The target was a DNA alkylation repair protein from Peptostreptococcaceae, possibly a single domain of it.

Target sequence: MGEVIWNKESYNELIVNLKNNADEKYRDFTLNLNPGKEKIIGIRIPELRKKAAEISKGDWRKFLYISYKNDNGYIEEEFIRGLVIGNVKNCDIEEFIDYVDDFIGRIDSWSVNDTFCSSLKITKKNMDRMHTFILDNLKSKNPWRKRFSIVMLMDYYLSEEYLDEIFDICDTIKDDEYYYKMAVAWLLSMCFVKFRDRTMAYFTSCNLDDFTYNKALQKTRESLRVSKEDKETLKEMKRKTVKM

Starting minibinder sequence: MSKTMLAMALPALLYVDEDEDDLDEDELSLFEISMDFLWSAAISEVRGDDPIADEDEDEVAVPFYPVFLLWSGDEEDTTKATDRYLRRAQRNRN

Here is the predicted structure of the unmutated complex.
């Protein structure tokens, strides 16, 4: 089978094919998970990963250009563009980061962000450069760039080398946006799973706001990878509601 | 405005359709993170907007398998991924 030549017509054929394979039950489920997104086709993430992997083996640069130019606004289009970038192999790291930077600048949902982050396996071959990029995005006022950085730390940088820095980053949280706070809570739950003693100590001395702190404890207690004894300890560590 | 929809994370299921023997440790780590997300999402589905009931419940009735099957669309992949996750959760319990 030959490579797809990307243009407006072949891109429209891709979209028609996605619509022909839509699952209405899954579409309704996805609508409930993505408030404010009204354009959802109903294609499951594993299927989108398969499509993106095929596209990445071809002229993926042309695909991205055509897809951005002919965007219909479906969430699946956002997923595919991210997954195509994430499946790219043998790209100059600086060119690759330019595509990543452009993509994350367009993110407006947690599910597109987190799916994209988990696809960026090239990070393991480029740890220092991606670390610099991650730290730069933490300086942004855009909460999705900040969430990108937190999820990237969770996915690729949970190690003894980076753990102190991760705690310091979490301690800088202030009046940040909801999805950023949730990502910080999620990151801290994974820190507990992997570095139980260090993270327990952090929880006892941290500067987190009450919402983020209690959410981090909640996410940790929800994990099957945390002992029953630790779940009981964390239950007793919850902060009380502020009185009026 | 419903906080349940905003608090529910859509799991980024990585490698659910691959054999465990074909995955390296970095890939398995990403898989575990994704499954923790899905597990937390399944709990949120049962509880709505409430935090997990934490009053001495050892075992929350979590509809993990139905929620994951809805997401994955494949019973074999769902069973394989669930079994892998549970085995690895016992190994990684701190």
């Amino acid at each position: 089978m030959g490579e797809v030549i990307w243009n407006k017509e072949s891109y429209n054929e891709l979209i028609v094919n996605l619509k022909n394979n839509a699952d209405e039950k899954y579409r309704d489920f996805t609508l409930n998970l993505n408030p404010g997104k009204e354009k959802i086709i109903g294609i499951r993430i594993p299927e989108l990963r398969k499509k993106a992997a095929e596209i990445s083996k071809g002229d993926w640069r042309k695909f991205l250009y055509i897809s951005y130019k002919n965007d219909n606004g479906y969430i699946e289009e956002e997923f595919i563009r991210g997954l195509v970038i994430g499946n790219v192999k043998n790209c100059d790291i600086e060119e690759f980061i330019d595509y990543v930077d452009d993509f994350i600048g367009r993110i407006d949902s947690w599910s597109v962000n987190d799916t994209f982050c988990s696809s960026l396996k090239i990070t393991k071959k480029n740890m220092d450069r991606m670390h610099t990029f991650i730290l730069d995005n933490l300086k942004s006022k855009n909460p999705w760039r900040k969430r990108f950085s937190i999820v990237m730390l969770m996915d690729y940088y949970l190690s003894e080398e980076y753990l102190d820095e991760i705690f310091d980053i979490c301690d800088t949280i202030k009046d940040d946006e909801y999805y950023y706070k949730m990502a910080v809570a999620w990151l801290l739950s994974m820190c507990f799973v992997k570095f139980r003693d260090r993270t327990m100590a952090y929880f006892t001395s941290c500067n987190l706001d009450d919402f983020t702190y209690n959410k981090a404890l909640q996410k940790t207690r929800e994990s099957l990878r945390v002992s029953k004894e630790d779940k009981e300890t964390l239950k007793e560590m919850k902060r009380k509601t502020v009185k009026m | 405005m419903s906080k349940t929809m905003l608090a529910m994370a859509l799991p980024a299921l990585l490698y659910v359709d691959e054999d465990e023997d074909d995955l390296d440790e970095d890939e398995l780590s990403l898989f575990e993170i994704s499954m923790d997300f899905l597990w937390s999402a399944a709990i949120s589905e049962v509880r709505g907007d409430d935090p997990i009931a934490d009053e001495d419940e050892d075992e929350v009735a979590v509809p993990f398998y139905p929620v994951f099957l809805l997401w994955s669309g494949d019973e074999e992949d769902t069973t394989k991924a669930t079994d892998r996750y549970l085995r690895r959760a016992q190994r990684n319990r701190n």

All structures and binding effects were computed, not measured, and may be mistaken.

The first mutant, L6I with E27I, was expected to reduce affinity relative to the starting design, which served as the reference. Binder Leu6 had rested against target Tyr178, and binder Glu27 had formed a salt bridge with target Lys121. The mutant could not be placed reliably on the target, so its new contacts were unknown.

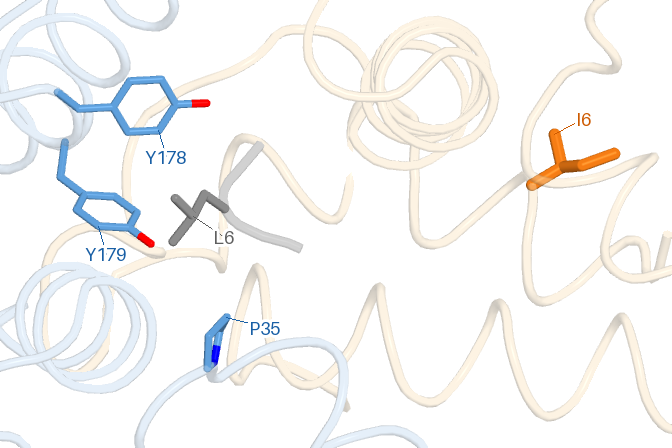
L6I overlaid on the reference pose, with the old side chain gray, the new one orange, and target Pro35, Tyr178 and Tyr179 blue. Here and below, any dashes link polar atoms that lie close in one sampled model; the discussion ignores those that don't recur across predictions.

With A9L and E32K, the modelled interface deteriorated. Binder Ala9 had only grazed target Trp110, while binder Glu32 had paired with target Arg225. No dependable pose emerged, but a lysine facing that arginine would plausibly turn attraction into repulsion.

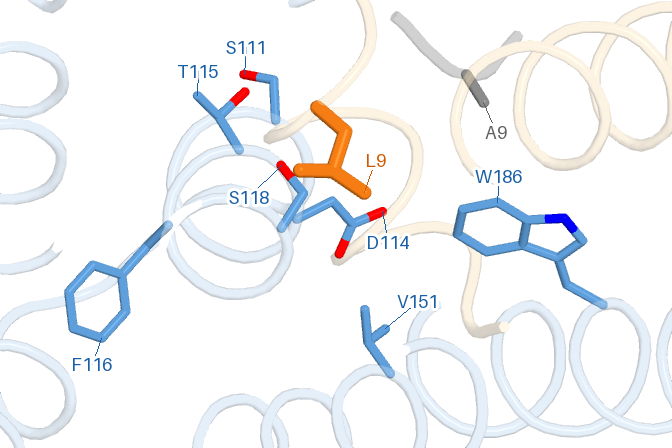
A9L overlaid on the reference pose, near target Ser111, Asp114, Thr115 and Trp186.

Combining L14Y and W71R was predicted to reduce affinity. Binder Leu14 had lain against target Ser118, and binder Trp71 against target Phe29, with its backbone hydrogen-bonded to target Arg44. The mutant's placement was uncertain, and neither edit could be singled out.

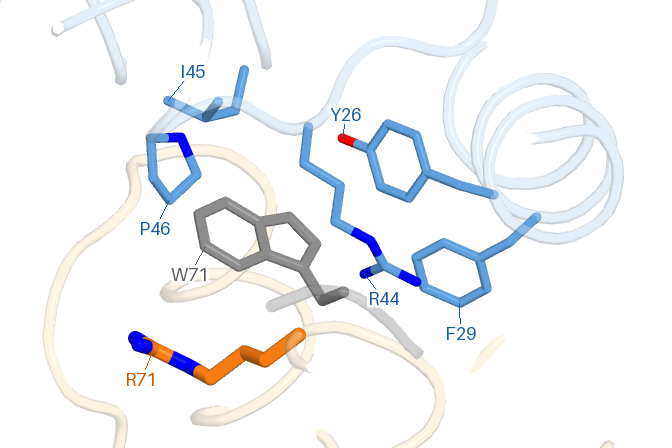
W71R with target Tyr26, Phe29 and Arg44.

L10V with E32L was expected to reduce affinity. Binder Leu10 had nestled among target Leu33, Trp110 and Ser111, which the shorter valine might struggle to reach. Leucine at binder position 32 could not keep the salt bridge to target Arg225. Without a trustworthy pose, both explanations remained inferences.

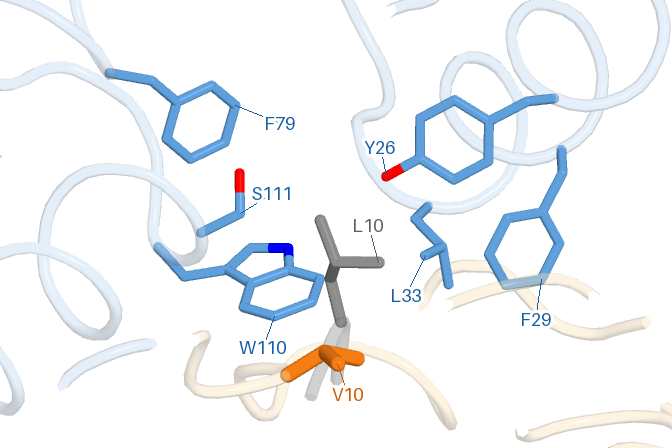
L10V with target Leu33, Trp110 and Ser111.

With T4E and W71M, the modelled interface improved greatly, and this mutant became the reference. Binder Thr4 had made no lasting contact, whereas Glu4 lay against target Trp110, Tyr178, Met182 and Trp186 and hydrogen-bonded to the tyrosine. Binder Met71 stayed on target Phe29 but gave up the backbone bond to Arg44. The whole binder also shifted, bringing its Lys3 to target Asn32 and its Met5 to target Trp186, while a few other contacts lapsed. A new anchor on the first helix, a more flexible side chain at position 71, or both could explain the gain.

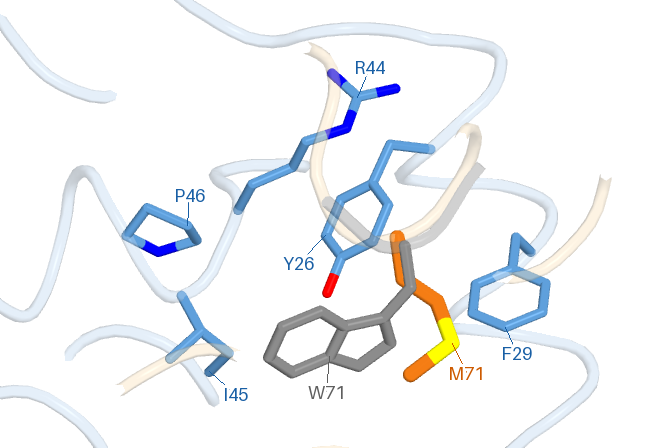
W71M with target Tyr26, Phe29 and Arg44.

L14W and E27D together were expected to reduce affinity sharply. In the new reference, binder Leu14 sat among target Ile45, Arg49, Leu83, Thr115, Ser118 and Ser119. Tryptophan lost touch with Ile45, Thr115 and Ser118 in that pocket, suggesting a poor fit for the broad ring. Binder Asp27 kept the salt bridge to target Lys121 but not glutamate's packing against it, and binder Glu4 parted from target Tyr178.

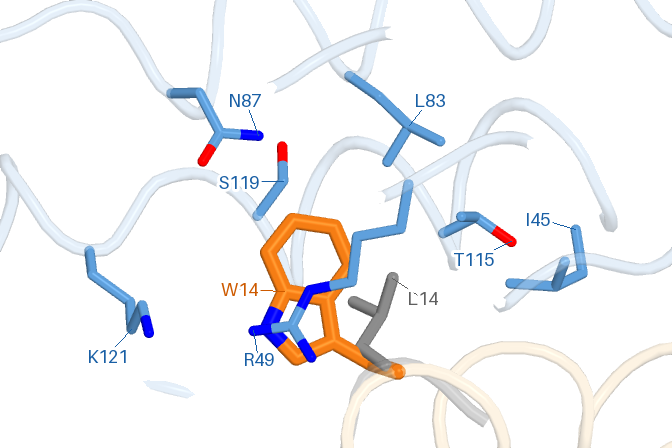
L14W with target Ile45, Arg49, Leu83 and Ser119.

After L6F and R93Y, the modelled interface deteriorated markedly. Binder Phe6 touched target Phe29 and Leu33, as leucine had. Binder Arg93 had hydrogen-bonded to the backbone of target Leu224 and stretched along Arg225, Val226 and Ser227 in the same loop. Tyrosine lost that bond and met only Leu224 and Arg225. This may have loosened the binder's tail, though its first helix also lost the contacts of Lys3 with target Asn32 and of Met5 with target Trp186.

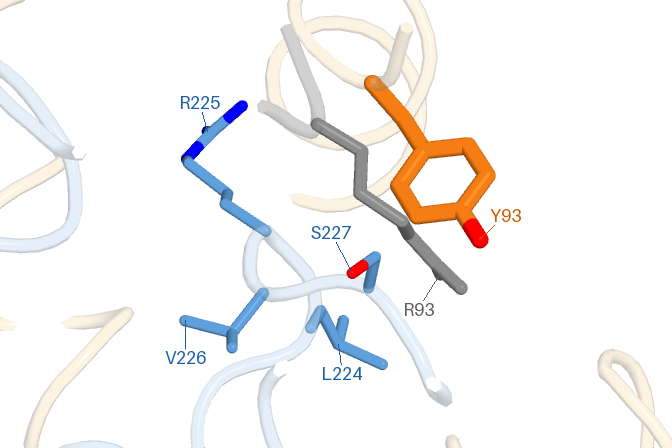
R93Y with target Leu224, Arg225, Val226 and Ser227.

For L14S with A89E, a large drop in affinity was predicted, and no reliable pose was found. Serine was probably too small and polar for the pocket that binder Leu14 had occupied. Binder Ala89 had sat against target Leu224 and Arg225, where glutamate may have lacked room despite its complementary charge.

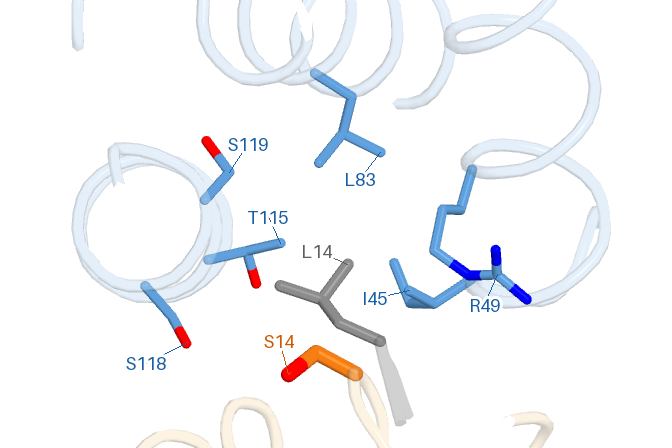
L14S overlaid on the reference pose, near target Ile45, Arg49, Leu83 and Thr115.

The mutant carrying M8N and Y15E was expected to reduce affinity substantially. Binder Met8 had leaned on target Trp186, while Asn8 merely brushed target Trp110. Binder Glu15 traded tyrosine's hydrogen bond to the backbone of target Ser118 for salt bridges with target Arg49 and Lys121. These apparently could not offset the packing lost along the binder's first helix, which extended to Met5, Leu6 and Leu10.

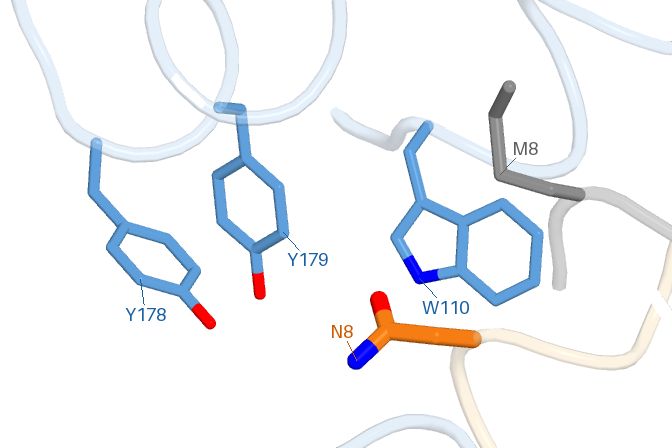
M8N with the old binder overlaid on the new pose, near target Trp110, Tyr178 and Tyr179.

D36S and I52D made the modelled interface deteriorate considerably. Binder Asp36 had packed against target Met190 and paired with target Arg225, and serine kept only a faint touch on the methionine. Binder Asp52 gained a salt bridge to target Arg221, which isoleucine had scarcely reached, but binder Asp50 and Pro51 lost their bonds to that same arginine. The new bridge thus seemed to displace existing interactions.

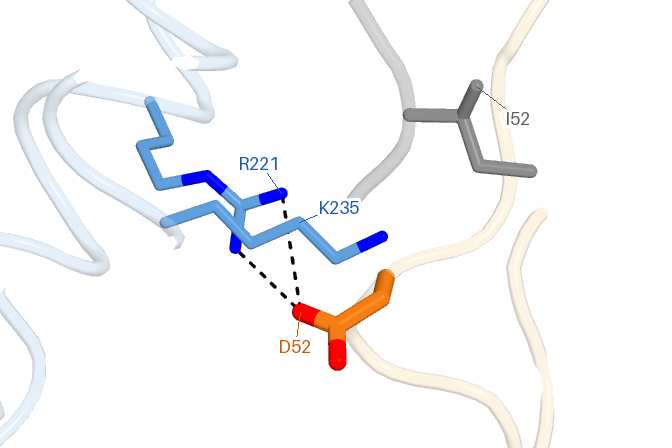
I52D with the old binder overlaid on the new pose, near target Arg221 and Lys235.

M5D with F37A was expected to enhance affinity, and both edits joined T4E and W71M in the reference. Binder Met5 had rested on target Trp186 and Lys219. Asp5 instead formed a salt bridge with that lysine, despite lying near the like charge of target Glu222. Binder Ala37 kept phenylalanine's contact with target Trp186 but not those with Met154 and Met190, and the backbone of binder Asp49 gained a hydrogen bond to target Gln218. The benefit may have come from the charge pair or from relieved crowding, since neither edit was tried alone.

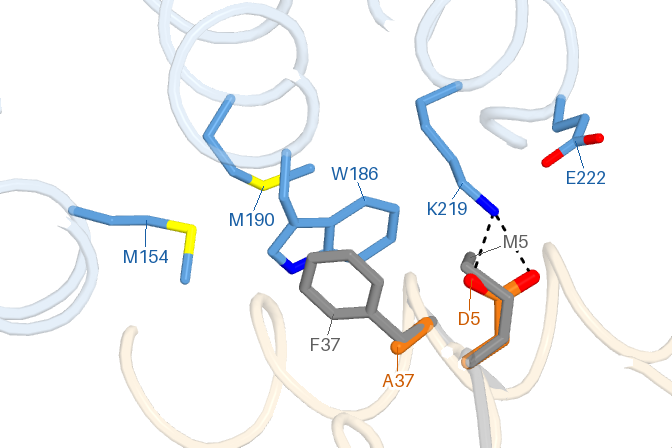
M5D and F37A with target Met154, Trp186, Met190, Lys219 and Glu222.

When A37Y and G48K were introduced, the modelled interface deteriorated. Binder Tyr37 met only target Trp186, as alanine had, so its bulk added no partner. Binder Lys48 found no stable contact, whereas glycine had skimmed target Gln218 and Glu222, and neighboring binder Asp49 lost its bond to Gln218. That binder loop may have depended on glycine's flexibility.

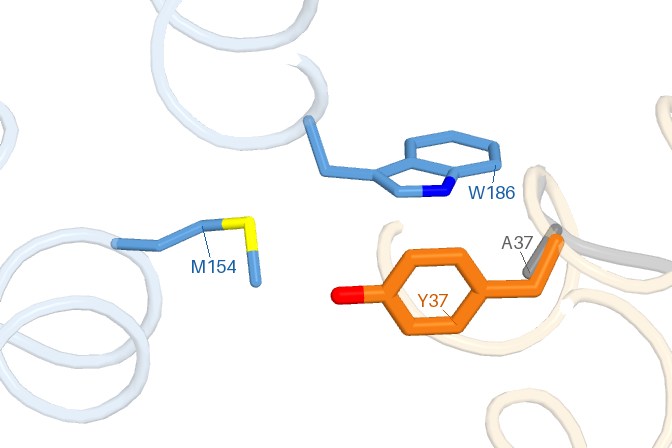
A37Y with target Met154 and Trp186.

E4K paired with D26M was predicted to reduce affinity. Binder Lys4 still lay against target Trp110 and Tyr178 but lacked glutamate's hydrogen bond to the tyrosine. Binder Met26 spread over target Lys121, Lys124 and Tyr156 at the cost of aspartate's salt bridge to Lys124. The added packing seemed a poor substitute for the polar interactions.

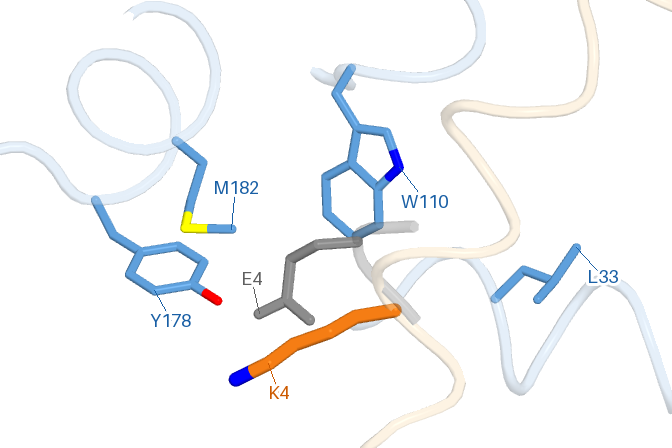
E4K with target Trp110, Tyr178 and Met182.

D17V and N94D left predicted affinity essentially unchanged, and the reference was kept. Binder Val17 gave up aspartate's salt bridges with target Arg49 and Lys50 and only grazed target Pro46. Binder Asn94 had hydrogen-bonded to the target backbone at Phe192, Arg225 and Ser227, while Asp94 held no steady contact. The contacts did not explain why these losses cost so little.

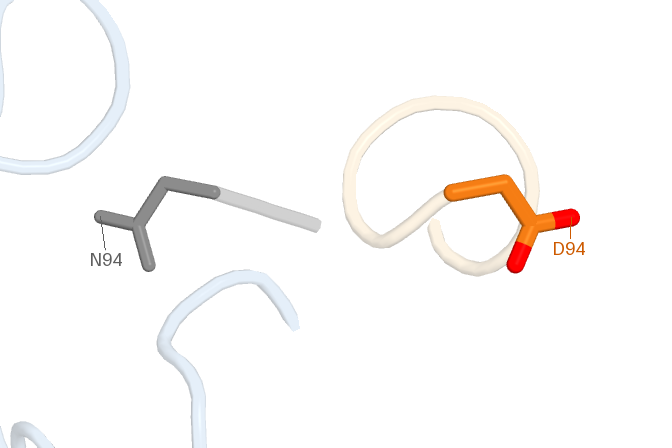
N94D with the old binder overlaid on the new pose and no target residue near enough to draw.

With M8S and D50K, the modelled interface held about level, and neither edit was carried forward. Unlike the earlier asparagine, binder Ser8 stayed against target Trp186, and it added hydrogen bonds to target Asp114 and Arg147. Binder Lys50 lost aspartate's salt bridges to target Arg221 and Lys235. Gain and loss may have cancelled, or both may have been small.

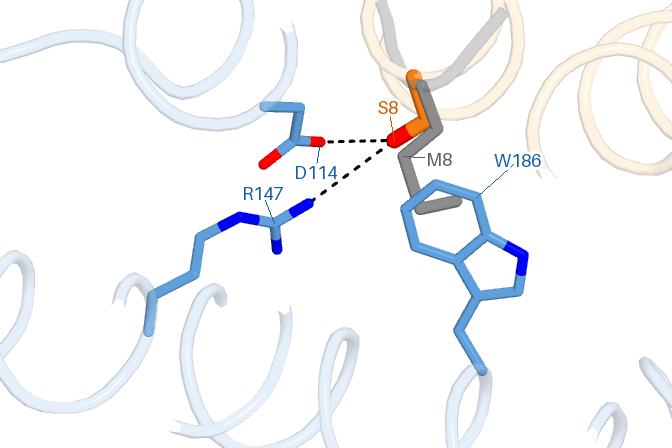
M8S with target Asp114, Arg147 and Trp186.

I33F with W39V was expected to reduce affinity severely. Binder Ile33 had fitted against target Met154 and Met190, and binder Trp39 had covered target Leu224. Crowding at the first site and lost coverage at the second were plausible causes, but the mutant had no well-defined placement to confirm either.

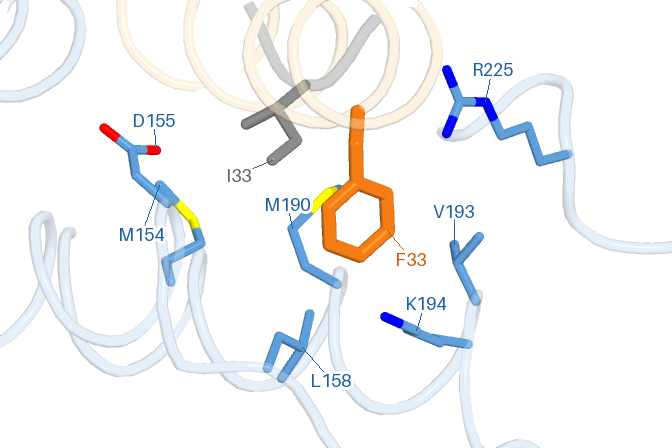
I33F with target Met154, Asp155 and Met190.

The best design overall carried T4E, M5D, F37A and W71M. Its interface was modelled with confidence and ranked far above that of the start.

Final sequence: MSKEDLAMALPALLYVDEDEDDLDEDELSLFEISMDALWSAAISEVRGDDPIADEDEDEVAVPFYPVFLLMSGDEEDTTKATDRYLRRAQRNRN

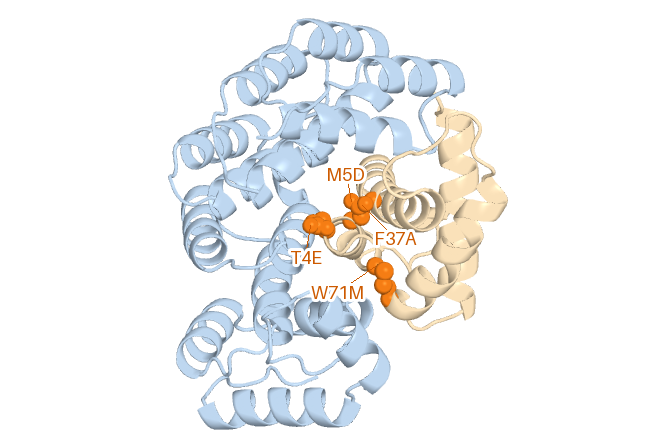
The final complex, with the target pale blue, the binder pale orange and the side chains that differ from the start as orange spheres.

Because edits came in pairs, preferences at single positions remained inferences. On the binder's first helix, the predictions favored Glu4 against target Trp110 and Tyr178, Asp5 beside target Lys219, and leucines at positions 6, 10 and 14 along target Phe29, Leu33, Ile45 and Leu83. Binder position 8 accepted methionine or serine against target Trp186. On the second helix, they favored Asp26, Glu27, Glu32 and Asp36 facing target Lys124, Lys121 and Arg225, with hydrophobic binder Ile33 and Trp39 and a small residue at position 37. Elsewhere, they favored binder Met71 on target Phe29 and binder Arg93 along the target's Leu224 loop. They disfavored mutants that resized binder Leu14, put aromatic rings at binder positions 6, 33, 37 or 93, removed the second helix's acidic groups, or gained salt bridges at the expense of established contacts along the first helix or around target Arg221.